The target was a DUF5615 domain-containing protein.

Target sequence: MKIKLDENMPAGLVKVLGNLGHDVVPVPDEGLGGRGDLEIWEAAQRVGRFLITQDLDFSDVYRYKPGTHNGIMVVRLRSPGRLALLEKVREIFQTEDTSKWRGSFIVLTDRKIRIRTPQAANAEN

Starting antibody Fv, with heavy (HC) and light (LC) chains each numbered sequentially: VH: QVQLLQSGAELVRPGASVTLSCKASGYTFTNLIMHWVKQTPVRGLDWIGAFFPLTDDSASNQKVKGRAILTADKSSSTAYMELRSLTSEDSAVYYCTRGLSGFSLDVWGTGTTVTVSS VL: DVLMTQTPLSLPVSLGGQASISCRSSQSLVDSDGDTYLEWYLQKPGQSPKLLIYKVSNRFSGVPDRFSGSGSGTDFTLKISRVETEDLGVYYCFQHWGDLATFGGGTKLEIK

Computed backbone of the complex, before any changes:
Amino acid sequence: MKIKLDENMPAGLVKVLGNLGHDVVPVPDEGLGGRGDLEIWEAAQRVGRFLITQDLDFSDVYRYKPGTHNGIMVVRLRSPGRLALLEKVREIFQTEDTSKWRGSFIVLTDRKIRIRTPQAANAEN
Amino acid sequence: QVQLLQSGAELVRPGASVTLSCKASGYTFTNLIMHWVKQTPVRGLDWIGAFFPLTDDSASNQKVKGRAILTADKSSSTAYMELRSLTSEDSAVYYCTRGLSGFSLDVWGTGTTVTVSS
Amino acid sequence: DVLMTQTPLSLPVSLGGQASISCRSSQSLVDSDGDTYLEWYLQKPGQSPKLLIYKVSNRFSGVPDRFSGSGSGTDFTLKISRVETEDLGVYYCFQHWGDLATFGGGTKLEIK
């Protein structure tokens, strides 16, 4: 899968996800607050990439409605130390069927993964 | 069976360095974080640091500030800790231990005794 | 750094009795998801430590139900009902936060 990593994600994720066969590109840190978020989102969409972020500004599913984008995962881990985040994301990408994630809105927490697919979201909303 | 086999006892002089090894078997070595823990009779268990073999990322407590170098050899599934500038305070038993879900230390090595004496 | 304080340092107990070990952290360990990465380990004489309890109250595989953990925030307790000879040793609480972790000072469980 083609993946874009938000600036607040550990650089080690490039190696983790690449080892699992994904094409991963990190976002360069440009130091732009809310404007940075919009630019990151648009950059990922232009190249058809799934976005991984810890930024809660991306957490509104009605703004990022499944089926209107290339997919996004919002990571909400407690105490997101670099080592723990790397291991958790590796585990999830290894155990889940990521082929179903295109266009989906995904929330990853310590307890569970919640996936809202384009099909399910359109049927319910 | 998951096993962590640690190197044998070390007798070293103050100011020297020592490298401890920990050979893992029974699981995919690169998938889990390896930790190092120090033990003395007076202070008990003291967490030193952790290393993720997949990414080469590491962290260590402030007490060892750059004296503990954590590495691994993926081809031999062996973790290493080099401890530099040894003092008598470094005389201890050192454990390697595997982190399940990062930091839940579910499998421990048998320990390596390090004695720093003049 | 998070400081972990265990009490008592030594706990004499009768066989078949109950034991209670306290662990206090210098800062709250509760996260936004309600998970707390507070764990308990037992080191029996001449052995490596073993994981007993993870996330405050979850018994690790093979741990008898006479071991129970509880607590929140800064205060945590390990309780042992019907103490047996194989329960003797040193108990450690352990926390992790970010990329750092800390053990408590230990509590030696011994027979009266």

All structures and binding changes described here were predicted by a computational model, not measured.

## Round 1: LC W97->Y

According to the structural model, LC W97->Y left binding about the same, and the parent was kept. In CDR-L3, tryptophan had rested against target R78 and S79, whereas tyrosine only grazed R78. Some contacts elsewhere also disappeared, yet the smaller ring appeared tolerable.

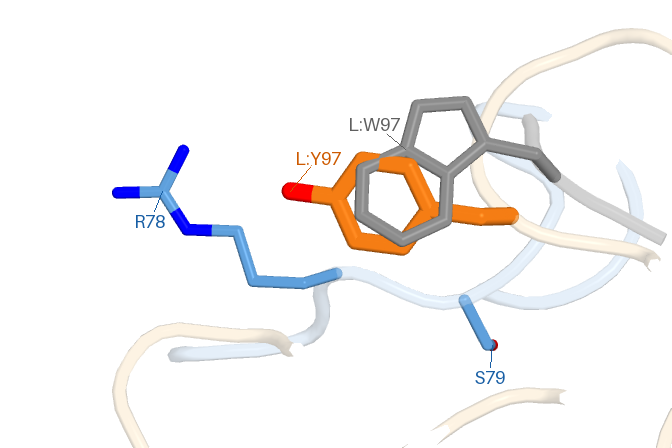
LC W97->Y beside target R78 and S79, with the old side chain gray, the new one orange and target residues blue. Here and below, any dashes link polar atoms that lie close in one sampled model; the discussion ignores those that don't recur across predictions.

## Round 2: HC D57->N

Against the target, the HC D57->N form was predicted to perform far worse than the parent. This CDR-H2 aspartate had touched target L86 and formed a salt bridge with R82. The variant could not be placed reliably. Because asparagine is similar in size but neutral, the charge probably mattered.

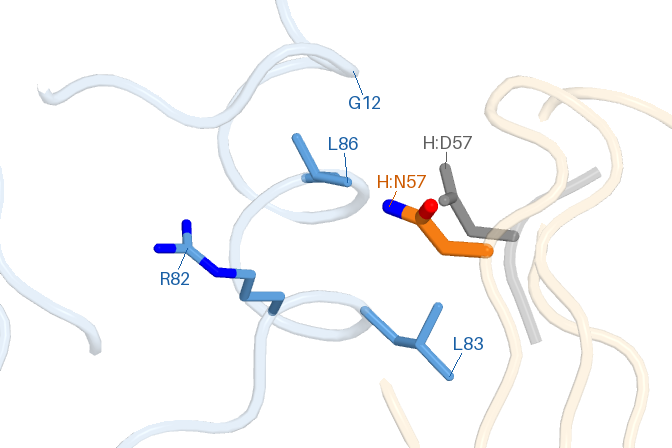
HC D57->N with target G12, R82, L83 and L86.

## Round 3: HC L32->P / HC F52->T / LC G98->Y

With HC L32->P / HC F52->T / LC G98->Y, the binder ranked far below the parent in predicted binding. HC L32 had only brushed target E87, HC F52 had lain against L86 and E87, and the LC G98 backbone had hydrogen-bonded to S79. No dependable complex emerged, and no single mutation could be blamed.

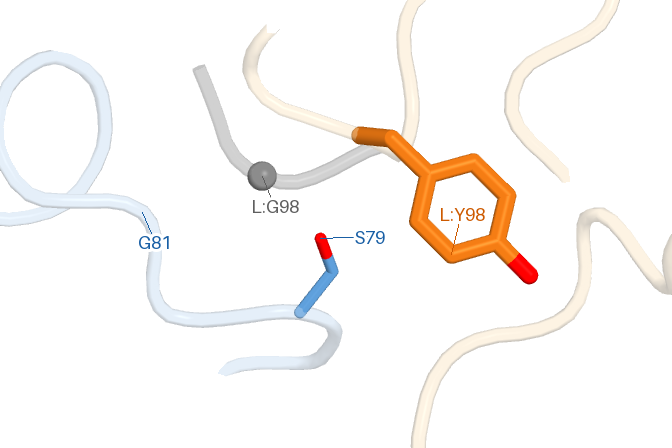
LC G98->Y, laid onto the parent's pose, near target S79 and G81.

## Round 4: LC D31->W

Here LC D31->W kept modelled binding steady and was not adopted. The CDR-L1 aspartate had touched target R78 while sitting near the like-charged D110. Tryptophan met target P80 instead, and LC W97 lost contact with R78. Relief of repulsion may have been offset by lost packing.

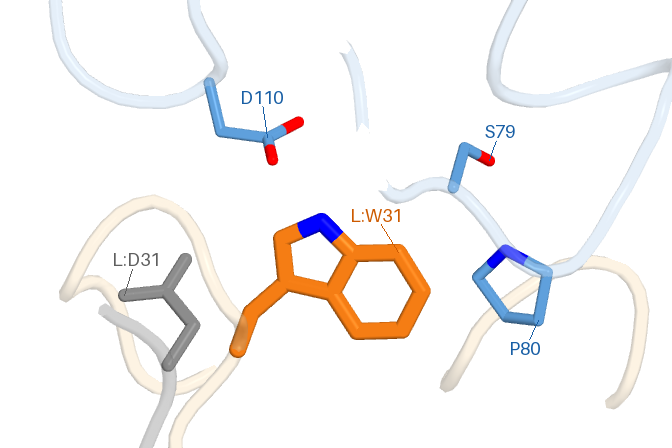
LC D31->W, with the parent laid onto the new pose, near target S79, P80 and D110.

## Round 5: LC Y37->A

In the structural model, LC Y37->A had little effect on binding, so the parent stood. Removing this CDR-L1 ring ended its contact with target D110, and HC G102 lost its backbone hydrogen bond to target E87. Neither interaction seemed essential in this background.

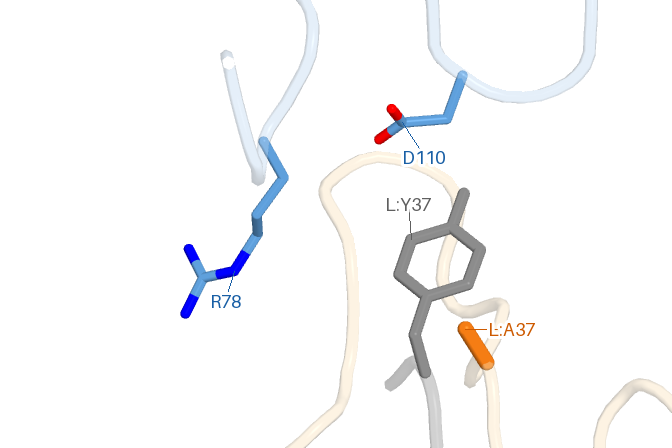
LC Y37->A with target R78 and D110.

## Round 6: LC K55->Y

The LC K55->Y form was predicted to outperform the parent and became the new parent. The CDR-L2 lysine had made no lasting contact, but tyrosine settled against target R111. An aromatic ring can lie along an arginine that lysine would repel, which plausibly explained the gain.

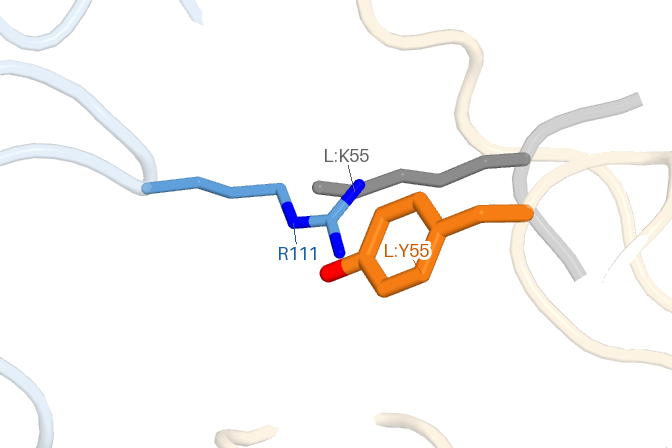
LC K55->Y beside target R111.

## Round 7: HC N31->G

With HC N31->G, the design was expected to rank far below the parent as a binder. This CDR-H1 position kept its backbone hydrogen bond to target R90 but no longer packed against it. The missing side chain, or glycine's added flexibility, may have been responsible.

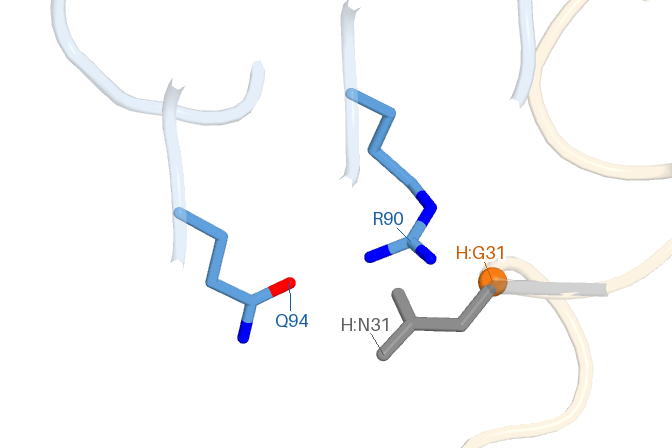
HC N31->G with target R90 and Q94.

## Round 8: LC D99->I

Here LC D99->I sharply lowered predicted binding. The CDR-L3 aspartate had nestled against target G81, R82 and L83, hydrogen-bonding to the backbone of R82 and L83 where a helix begins. A carboxylate suits the exposed amides at such a site. Isoleucine cannot accept those bonds, perhaps explaining why the variant had no well-defined pose.

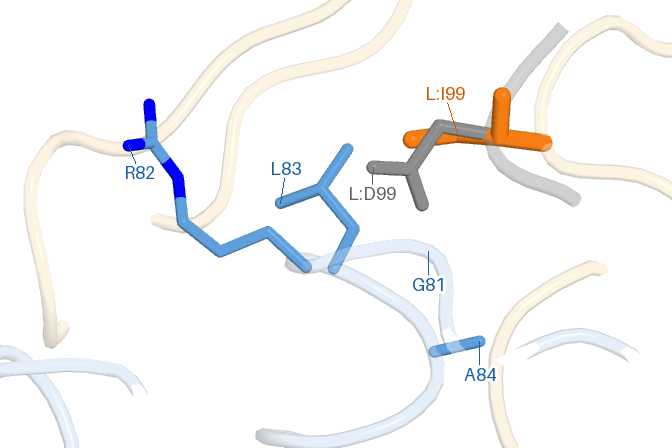
LC D99->I with target G81, R82, L83 and A84.

## Round 9: LC H96->R

According to the model, LC H96->R increased binding, and it was carried forward. The CDR-L3 histidine had lacked a steady partner, whereas the longer, positive arginine formed a salt bridge with target E87.

The heavy chain adjusted too. HC S101 gained a hydrogen bond to target E91 and HC F103 met E87, while HC F52 lost E87, HC L54 lost R90 and HC K74 approached the like-charged target K15. The gains at the acidic residues apparently outweighed these costs.

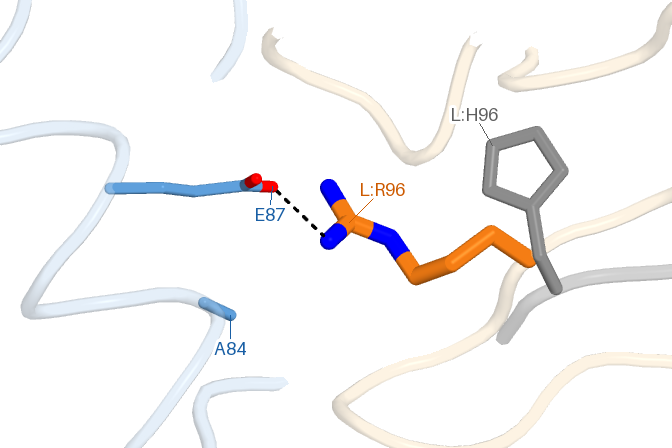
LC H96->R with target A84 and E87.

## Round 10: LC G98->P

Against the target, the LC G98->P form performed far worse than the parent in the model. Glycine had hydrogen-bonded through its backbone to target S79, while proline merely skimmed S79 through G81. Neighboring LC W97 also lost its bond to S79. Proline lacks an amide hydrogen and restricts the backbone, so it probably disrupted the pairing of these loops.

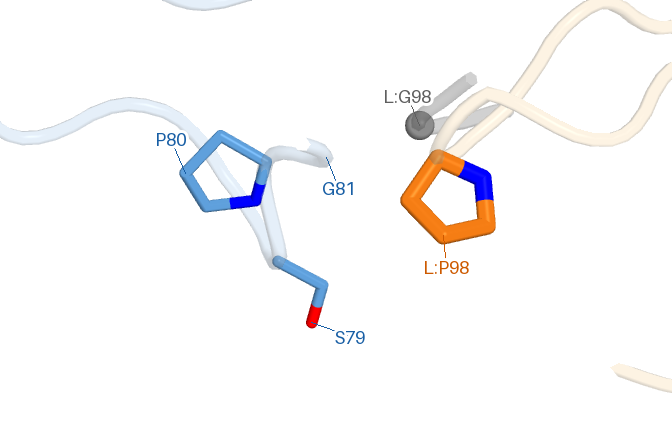
LC G98->P with target S79, P80 and G81.

## Round 11: HC L54->W / HC S101->N / LC S32->N

With HC L54->W / HC S101->N / LC S32->N, the binder was predicted to fall far below the parent. In CDR-H2, leucine had touched target K15, V16 and N19, whereas tryptophan met V16, L86, E87 and R90, and HC F52 and HC D57 lost L86. In CDR-H3, HC N101 lacked serine's hydrogen bond to target E91. In CDR-L1, LC N32 kept only part of serine's bonding to target R76 and D110. Any of these changes could have contributed.

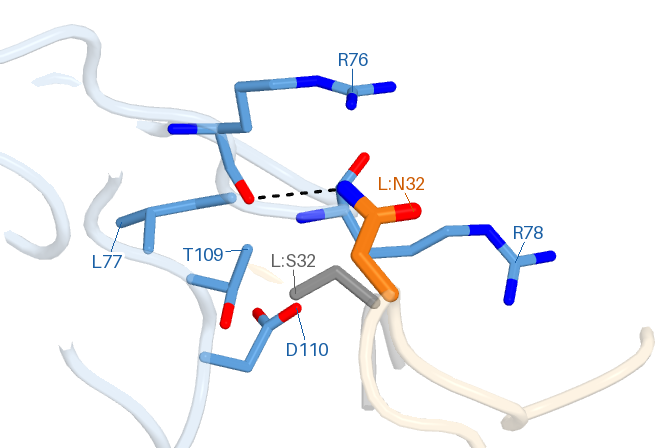
LC S32->N with target R76, L77, R78, T109 and D110.

## Round 12: LC S32->A

Here LC S32->A greatly reduced computed binding. Serine had hydrogen-bonded to target D110 and the R76 backbone while touching R78 and T109. Alanine scarcely reached R78, and the flanking LC D31 and LC D33 lost contacts with target D110. Removing the hydroxyl without adding compensating surface seemed costly.

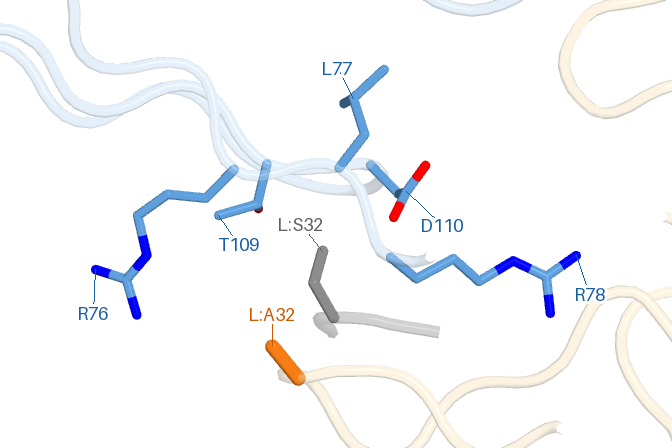
LC S32->A with target R76, L77, R78, T109 and D110.

## Round 13: HC N31->W / LC V30->L / LC S32->Y

The structural model indicated that HC N31->W / LC V30->L / LC S32->Y increased binding, and this variant became the parent. HC N31 had hydrogen-bonded to target R90. Tryptophan bonded to it through the backbone and spread across V16, N19, L20 and R90, a partly hydrophobic helical surface suited to a large ring.

LC Y32 traded serine's hydrogen bonds for packing along target R76, L77 and R78, while LC L30, like valine, hardly reached R78. Broader aromatic contact was a plausible cause, although no mutation was tested alone.

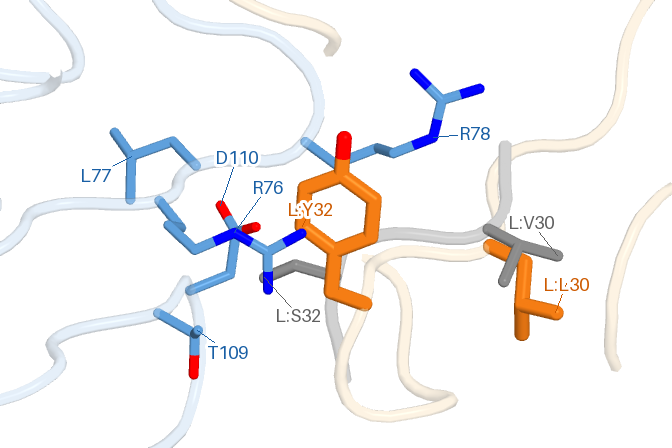
LC S32->Y / LC V30->L with target R76, L77, R78, T109 and D110.

## Round 14: HC W31->L / HC D57->W / HC F103->H

The HC W31->L / HC D57->W / HC F103->H form was predicted to fare far worse than the parent. It gave up the ring covering target V16 and L20, the charge paired with R82 and the CDR-H3 phenyl group beside E87. Its pose was too uncertain to interpret. Round 2 suggested that losing HC D57 might alone have sufficed.

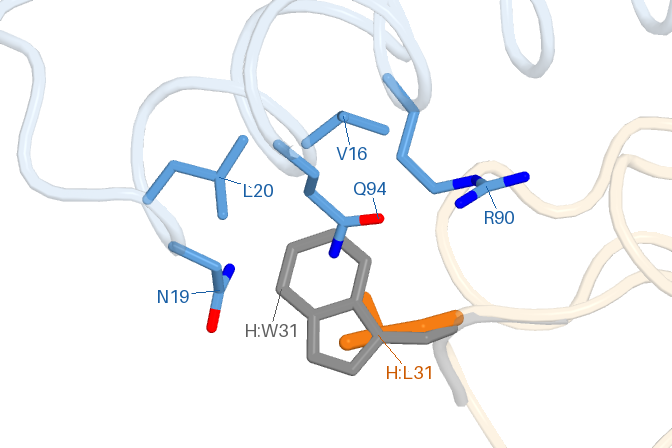
HC W31->L, laid onto the parent's pose, near target V16, N19, L20 and R90.

## Round 15: HC T55->Q

With HC T55->Q, the design ranked far below the parent in modelled binding. The CDR-H2 threonine had fitted against target G12 and L86. The longer glutamine may have lacked room there, but no trustworthy pose was available to confirm this.

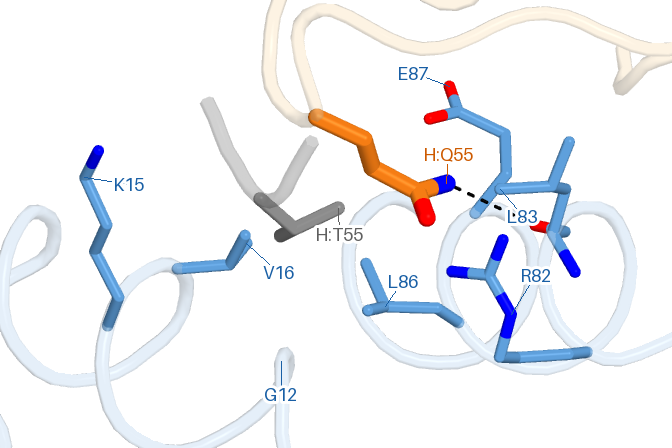
HC T55->Q among target residues including G12, V16 and L86.

## Round 16: HC W31->N / HC F52->Y / LC Y32->S

Here HC W31->N / HC F52->Y / LC Y32->S held predicted binding roughly level, and the parent was retained. HC N31 kept only the backbone bond to target R90, and LC S32 recovered its polar network with target R76 and D110. HC Y52 preserved packing against target V16 and L86 and added a hydrogen bond to R90. Elsewhere, the LC R96 salt bridge and HC S101 hydrogen bond were lost. Gains and losses may have cancelled.

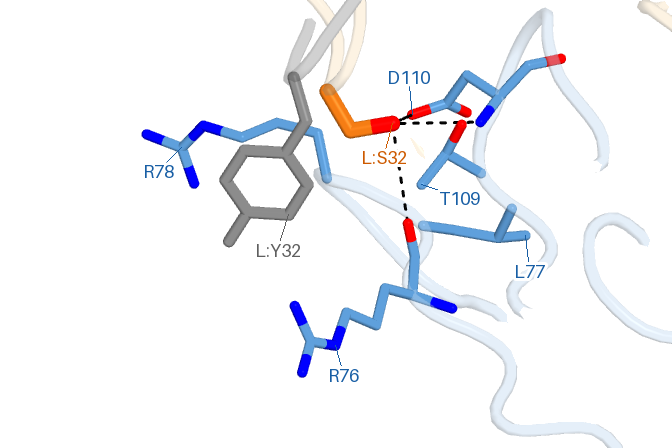
LC Y32->S with target R76, L77, R78, T109 and D110.

## The final design

The best design came from round 13 and carried HC N31->W / LC V30->L / LC S32->Y / LC K55->Y / LC H96->R. It was predicted to bind far better than the starting Fv, with a confidently modelled interface.

Final sequence: VH: QVQLLQSGAELVRPGASVTLSCKASGYTFTWLIMHWVKQTPVRGLDWIGAFFPLTDDSASNQKVKGRAILTADKSSSTAYMELRSLTSEDSAVYYCTRGLSGFSLDVWGTGTTVTVSS VL: DVLMTQTPLSLPVSLGGQASISCRSSQSLLDYDGDTYLEWYLQKPGQSPKLLIYYVSNRFSGVPDRFSGSGSGTDFTLKISRVETEDLGVYYCFQRWGDLATFGGGTKLEIK

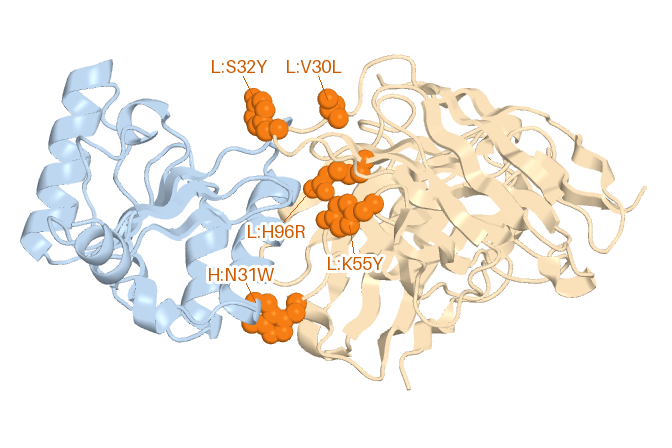
The final complex, with the target pale blue, the binder pale orange and side chains that differ from the start as orange spheres.

## What the predictions favored

Along the target's helices, the predictions favored well-placed charges: HC D57 opposite R82, LC D99 at the exposed backbone of R82 through A84, and LC R96 reaching E87. They also favored aromatic surface, most directly LC Y55 against target R111 and, within a combined change, HC W31 over target V16 and L20. LC position 32 appeared to need either serine's hydrogen bonds or tyrosine's broad packing, while compact residues suited HC T55 and LC G98.

The model disfavored neutralizing HC D57, making LC D99 hydrophobic, lengthening HC T55, placing proline at LC 98, and trimming HC 31 to glycine or LC 32 to alanine. LC D31, LC Y37 and LC W97 each tolerated the one replacement tried, so a residue that touched this target was not necessarily one on which predicted binding depended.